# Designing a minibinder against a FlgO domain-containing protein

The target is a bacterial FlgO domain-containing protein, and the sequence used here may be just one domain of it. The site is a surface of strands and loops where hydrophobic side chains lie among polar and charged ones.

Target sequence: MISKNRKYNIQTLKYCSYCIAIFILWLSFLPGCSFPPSPNKFLKNNFEEYKIKRVAVLPFYNRSTTMAADGIVTKAFIGELYDSGKFEIEFSGNVKKFILRERIIVRKGIGSDHIKLIGKRLNVDAVIIGCVKKYESEGKKETTRIPVSSVDVRMIHADSCSILWIGQNYRRGDDYETIFGIGRIRFLADLSRIVVKELIDTIP

Starting binder, 83 residues: MDDDELEDRKDEIRDRLEELEAEVRSQGASGLSPERRREIRAAIAALLDFLDEPDSGGALSRQQKKDLIEFGDRALEKLERRL

Co-folded model of the target and the binder:
Amino acid sequence: MISKNRKYNIQTLKYCSYCIAIFILWLSFLPGCSFPPSPNKFLKNNFEEYKIKRVAVLPFYNRSTTMAADGIVTKAFIGELYDSGKFEIEFSGNVKKFILRERIIVRKGIGSDHIKLIGKRLNVDAVIIGCVKKYESEGKKETTRIPVSSVDVRMIHADSCSILWIGQNYRRGDDYETIFGIGRIRFLADLSRIVVKELIDTIP
Amino acid sequence: MDDDELEDRKDEIRDRLEELEAEVRSQGASGLSPERRREIRAAIAALLDFLDEPDSGGALSRQQKKDLIEFGDRALEKLERRL
Repeated sequence: MISKNRKYNIQTLKYCSYCIAIFILWLSFLPGCSFPPSPNKFLKNNFEEYKIKRVAVLPFYNRSTTMAADGIVTKAFIGELYDSGKFEIEFSGNVKKFILRERIIVRKGIGSDHIKLIGKRLNVDAVIIGCVKKYESEGKKETTRIPVSSVDVRMIHADSCSILWIGQNYRRGDDYETIFGIGRIRFLADLSRIVVKELIDTIP
Repeated sequence: MDDDELEDRKDEIRDRLEELEAEVRSQGASGLSPERRREIRAAIAALLDFLDEPDSGGALSRQQKKDLIEFGDRALEKLERRL
């Protein structure tokens, strides 16, 4: 007498095998290879030889149509740079105070003399400057509006004023969307955090 | 390389970016999705702004100009491959 338990266990094992095979087949059909392209970047040859340890992040210049986008994106960049653990970061309060004291106007650009002065006075190896190109929602209808963020950043060696790294990133909230709207980013602040994180990930 | 040569090379990159923007615009729906066309045009506009923005508000050093041109060349090559 073959027990029902023995026959049932064999059928259950076959169904588990089919479920595993179907799951593996579904994994091979996943469109997970639709990741957005990497940011545009420049990395100076022999970057590692500069041994950058401490950096100062200047307030970003706002070229977007959105008031306060510079502050929002600067804060996001500093937070993501801190989380990366790649550099020691001079306190943003000290950087802002120094800029005010020295009457440095970021929107007019930062000359070599100011970069060297920042390096000496704040004891940093490099200065990070950036520009918010876009920080807005696009679309004709409120229900179809998609956030758009564009950020340019560069790292300048304080002693030589050489550009060590440049990053440029442009993203839309639907760039990460997969099936049925999954992965869509709806808020500018969240999108901009991802934009600056992707930029920071291009720094060795 | 002198400052005049560096400015000439920057102008060449700008001219090529403007040609590429016109090419992307003229291709319409033929070969590019509306989404990809929009992405490429936005990247071109951002790079044109980058090349024209006075980072220092004054004279860039010769080395900084070379670094910007190298970035422009690499970014332009990347954009051309997407077409």

All structures and binding outcomes here are computed predictions, and none is measured by experiment.

The starting binder meets the target with two helices. On helix 2, A46 hydrogen bonds through its backbone to target Q168, and F50 rests on target I166. On helix 3, Q63 lies against target S162, while Q64, D67 and L68 surround target I163, and F71 covers target F42 and I166. Each variant is made from the current lead and compared with it, beginning with this design.

## The hydrophobic patch

If we swap in L68Y+F71W, does the binder hold onto the target any differently?

Result: Yes, it is predicted to lose much of its hold. In the current lead, these helix 3 residues fit against target I163, F42 and I166. With both enlarged, the binder cannot be placed reliably. The patch may lack room for bigger, partly polar rings, although the two replacements cannot be judged separately.

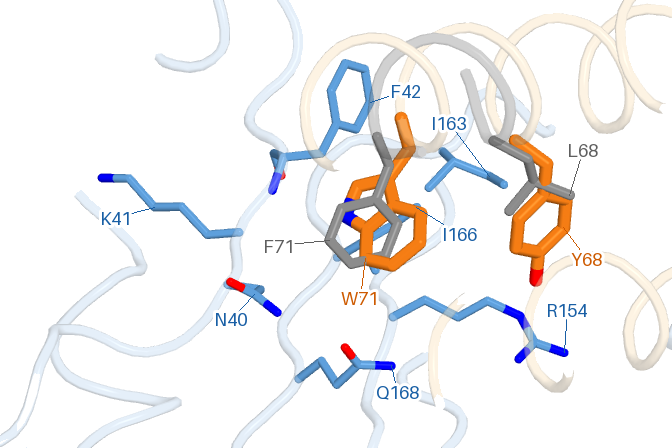
L68Y+F71W near target F42, I163 and I166, with old side chains in gray, new ones in orange and target residues in blue. The close-ups each come from a single predicted structure, whose polar contacts are dashed; only those that persist from model to model count as bonds in the text.

Compare the F50W variant with the current lead: which binds more tightly?

Result: The current lead, by prediction. F50 on helix 2 sits against target I166, whereas tryptophan only grazes target K133, D152, R154 and Q168. Binder E53 gains a salt bridge to target R154, and binder S56 gains hydrogen bonds to the target backbone, but these apparently fail to repay the lost hydrophobic fit.

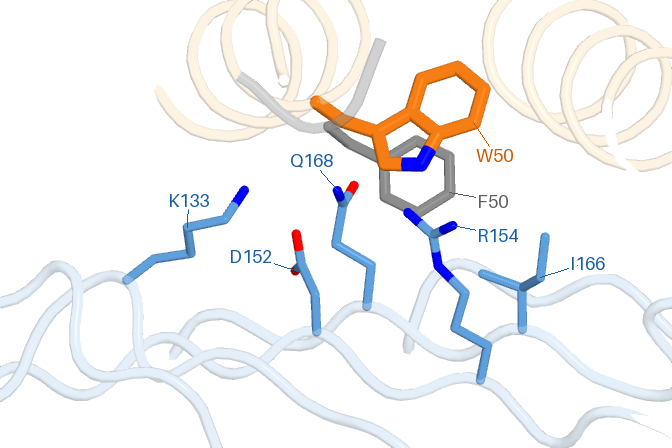
F50W with target K133, D152, R154, I166 and Q168.

Would the F71H variant outcompete the current lead for the target?

Result: No, it is expected to lose by a wide margin. Phenylalanine covers target F42 and I166, and with histidine no dependable binding arrangement emerges. A smaller, polar ring is probably a poor partner for those greasy side chains.

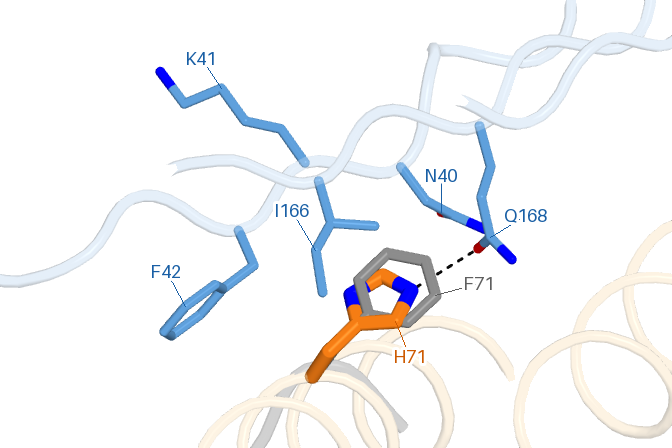
F71H with target F42, I166 and Q168.

## Helix positions around the patch

How would you describe the impact of R38Q+R82I on binding?

Result: Negligible, according to the prediction. Position 38 on helix 2 and position 82 on helix 3 make no lasting contact with the target before or after, which probably explains the indifference. The starting design remains the current lead.

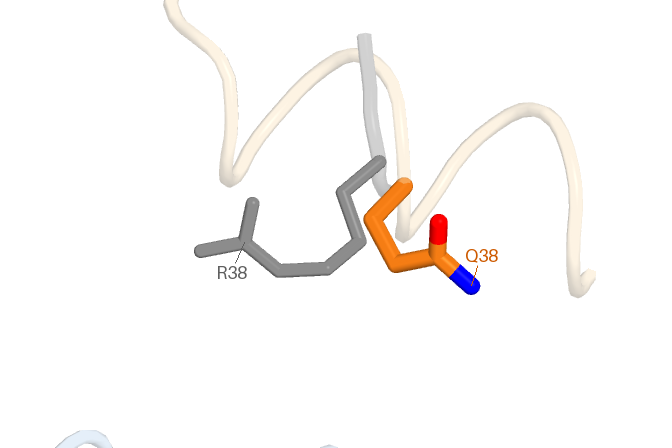
R38Q, with the old binder laid onto the new pose and no target residue near enough to draw.

What consequence does R38K+E70P have for binding?

Result: Predicted binding becomes much weaker. Neither original residue steadily touches the target, yet the variant has no trustworthy placement. The likelier culprit is proline, which lacks a backbone amide hydrogen and could distort helix 3 right beside binder F71. R38K is chemically mild, though neither replacement is tested alone.

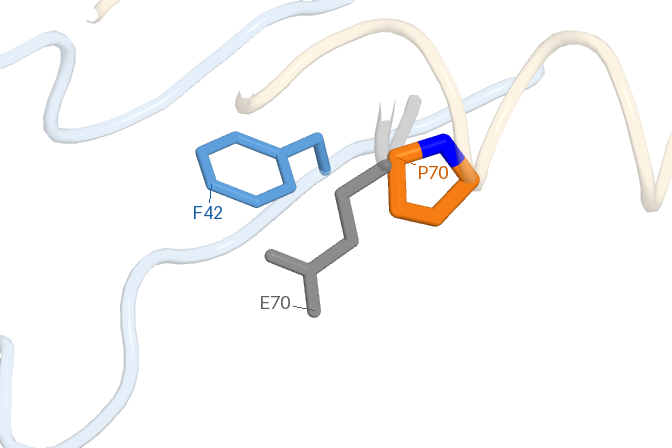
E70P near target F42, with the variant laid onto the earlier design's pose.

So if I introduce E39H+D49F, does binding go down?

Result: No, predicted binding goes up greatly. On helix 2, E39 has no stable contact and D49 only brushes target K133. In the variant, H39 lies against target P37 and N40 and hydrogen bonds to the latter, while F49 meets target R63, C131 and K133. The binder also shifts, bringing its R38 against target Y170 and its A43 against target N40.

Exchanging two acids for rings plausibly lets more of helix 2 settle onto the surface. The credit belongs to the pair, and this variant becomes the current lead.

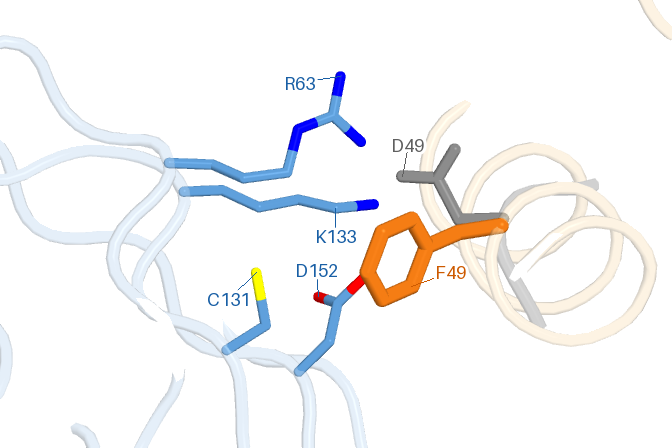
D49F with target R63, C131, K133 and D152, the old binder laid onto the new pose.

If we swap in R36Q+A46F, does the binder's grip change?

Result: Yes, the modelled grip is far weaker. On helix 2, Q36 loses arginine's faint touch on target P37. A46 sits against target Q168, and phenylalanine reaches target D152, I166 and G167 as well. However, binder F49 loses target C131, and binder D55 loses target G111. The ring may wedge the surfaces apart, though R36Q could share the blame.

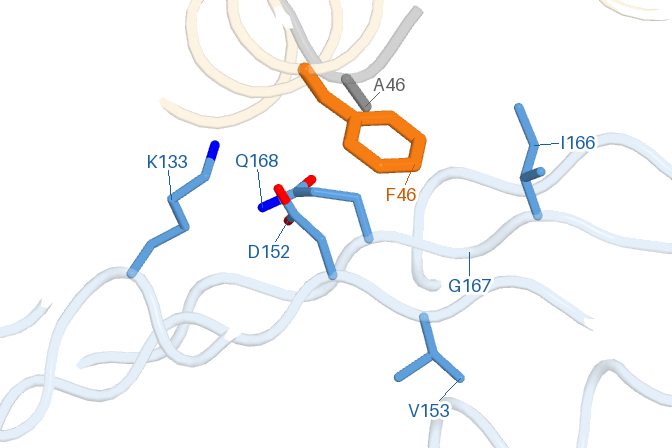
A46F with target D152, I166, G167 and Q168.

## The rim and the connecting loop

Compare the L79F variant with the current lead: which binds more tightly?

Result: The L79F variant, by prediction. Leucine, late in helix 3, has no persistent target contact, and phenylalanine just reaches target N40. Elsewhere, binder A46 gains target D152 and binder F49 gains target Y61, while contacts with target G111 and S162 disappear. So light a touch hardly explains the gain, and the ring may instead adjust how the helices sit. L79F is carried forward.

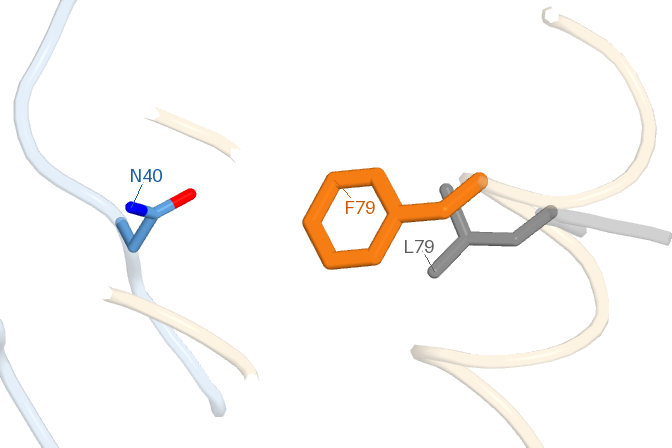
L79F beside target N40.

Would the A59L variant outcompete the current lead?

Result: Plausibly not; they are predicted to be evenly matched. Alanine in this binder loop has no regular partner, while leucine reaches target G109 and G111. A glycine-rich loop may offer too little shelter for a hydrophobic side chain to pay off. A59 stays.

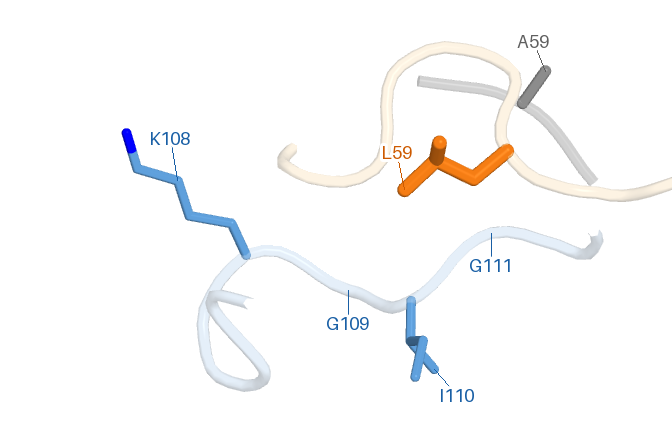
A59L with target K108, G109, I110 and G111.

How would you describe the impact of R74Q on binding?

Result: Most likely negligible, as computed. R74 on helix 3 hydrogen bonds to target N45 and the backbone of target L43, and glutamine keeps only the backbone bond. Meanwhile, binder H39 trades some contact with target N40 for hydrogen bonds to target Y170 and R171. These changes may balance, and the current lead keeps R74.

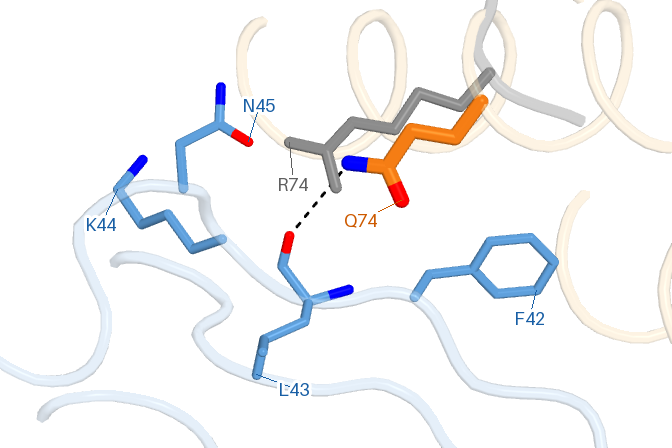
R74Q with target F42, L43, K44 and N45.

What consequence does F49R+R74K have for binding?

Result: Essentially none is predicted. F49 lies against target Y61, R63, C131 and K133. Arginine still touches target R63 and C131 and adds a salt bridge to target D152, perhaps offset by repulsion from target R63 and K133. Lysine at binder position 74 preserves the hydrogen bonds to target L43 and N45. Neither replacement is kept.

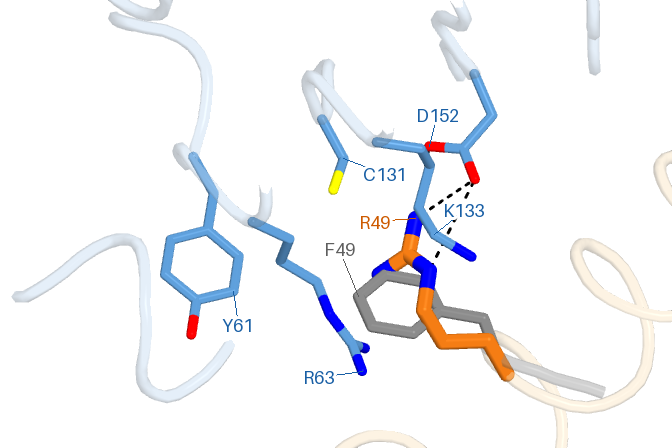
F49R with target Y61, R63, C131, K133 and D152.

## Along the contact faces of helices 2 and 3

So if I introduce H39L+S61T, does binding go down?

Result: No, it is predicted to go up. Leucine gives up histidine's side-chain hydrogen bond to target N40 but keeps the backbone one, and it nestles among target P37, P39, N169 and Y170. Binder R38 gains a hydrogen bond to the backbone of target Y170, and binder K78 gains one to target N40.

In the binder loop, T61 skims target S112 and C161 just as serine does. Leucine's fit against proline and tyrosine rings is therefore the likelier cause, though it is not isolated. Both replacements enter the current lead.

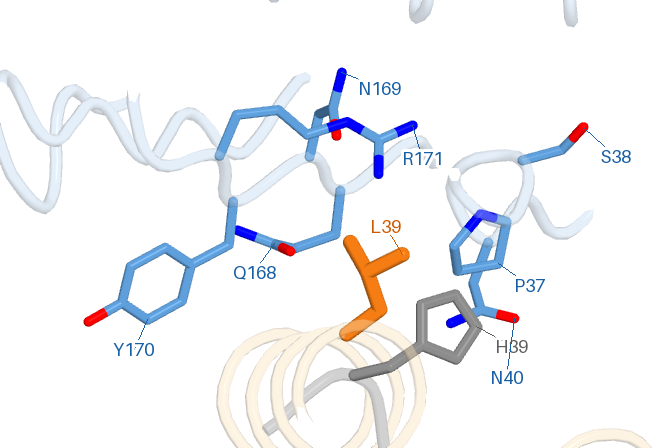
H39L with target P37, N40, N169 and Y170.

If we swap R74Q into this new lead, does the binder hold on any differently?

Result: Not really; the modelled hold is about the same. Glutamine again keeps the bond to the backbone of target L43 and loses the one to target N45. This time binder E70 picks up the backbone of target N45, which may compensate. R74 is retained.

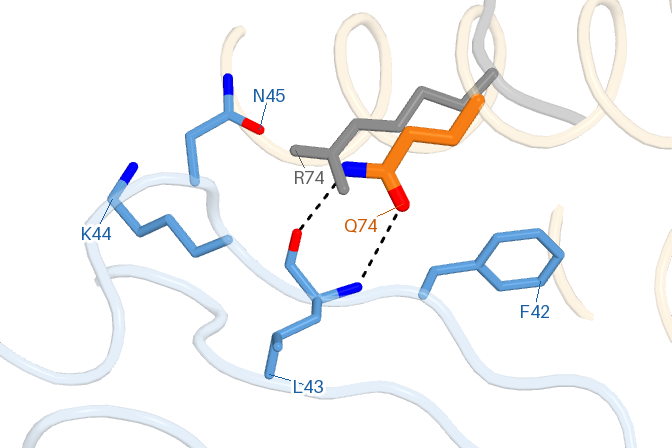
R74Q beside target L43, K44 and N45.

Compare the D67W variant with the current lead: which binds more tightly?

Result: The current lead, by a large predicted margin. D67 on helix 3 forms a salt bridge with target K44, and it both touches target I163 and hydrogen bonds to its backbone. With tryptophan, no convincing complex is found. Lost polar pairing, added bulk or both could be responsible.

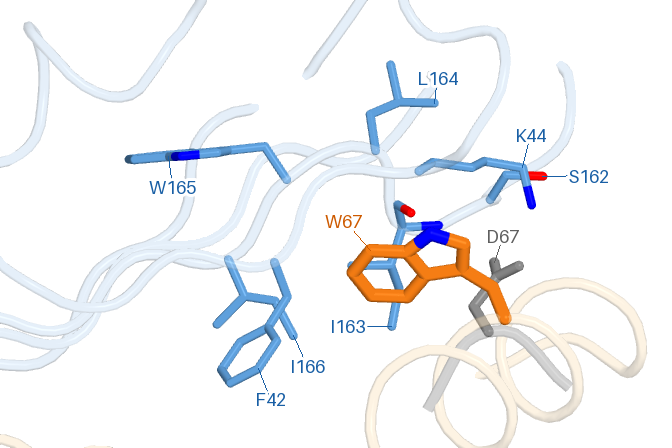
D67W near target K44, S162 and I163, with the variant laid onto the earlier design's pose.

Would the F49L variant outcompete the current lead?

Result: Plausibly not; their computed binding is similar. By now, F49 rests only on target R63, and leucine does the same. An aromatic ring seems unnecessary for that contact, but with nothing gained, F49 stays.

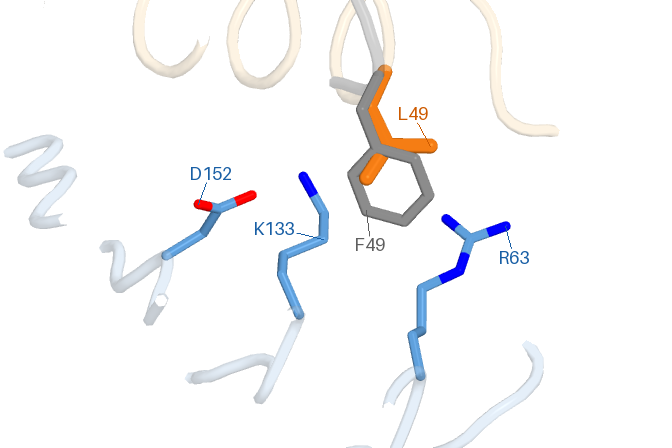
F49L with target R63, K133 and D152.

How would you describe the impact of E35N+Q64N on binding?

Result: Strongly negative, according to the prediction. On helix 2, N35 keeps target P37 but loses contact with target D175, which also removes a close pairing of like charges. On helix 3, N64 still hydrogen bonds to the backbone of target C161 and touches target I163, but no longer presses against that cysteine.

Binder L39, D55 and R74 also lose their contacts with target P39, G109 and N45, respectively. The shorter side chains may unsettle the wider interface, though we cannot say which matters more. The variant is set aside.

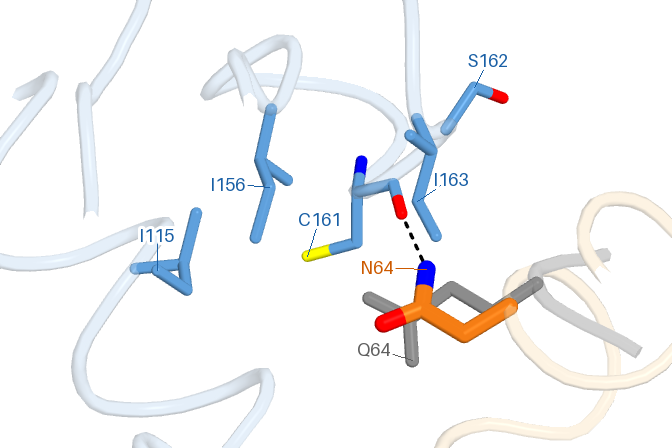
Q64N with target I115, I156, C161, S162 and I163.

## What the target wants from a binder

The best design is the lead established by H39L+S61T. It differs from the start by E39L+D49F+S61T+L79F and is predicted to bind far better, with a confidently modelled interface.

Final binder: MDDDELEDRKDEIRDRLEELEAEVRSQGASGLSPERRRLIRAAIAALLFFLDEPDSGGALTRQQKKDLIEFGDRALEKFERRL

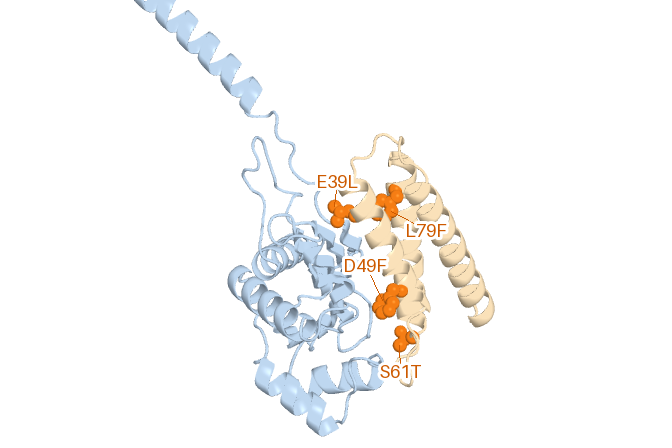
The whole final complex, with the target in pale blue, the binder in pale orange and side chains that differ from the start as orange spheres.

The predictions favor a hydrophobic center in which binder F50, L68 and F71 cover target F42, I163 and I166. Phenylalanine is preferred to tryptophan at 50 and to histidine at 71. Beside this center, they favor binder D67 paired with target K44, and keeping binder E35 and Q64, which are tested only together.

They also favor extending the contact along helix 2, with leucine at 39 against target P37, P39 and Y170, and probably a small residue at 46. Phenylalanine at 79 on helix 3 helps as well. Binder position 49 is more permissive, accepting phenylalanine, leucine or, alongside R74K, arginine. Position 74 accepts arginine, lysine or glutamine, each able to donate a hydrogen bond to the backbone of target L43.

The predictions argue against enlarging the central side chains, making them more polar, or placing proline within helix 3. An added contact is not enough by itself, as A59L shows, so each replacement is best judged by how the whole interface responds.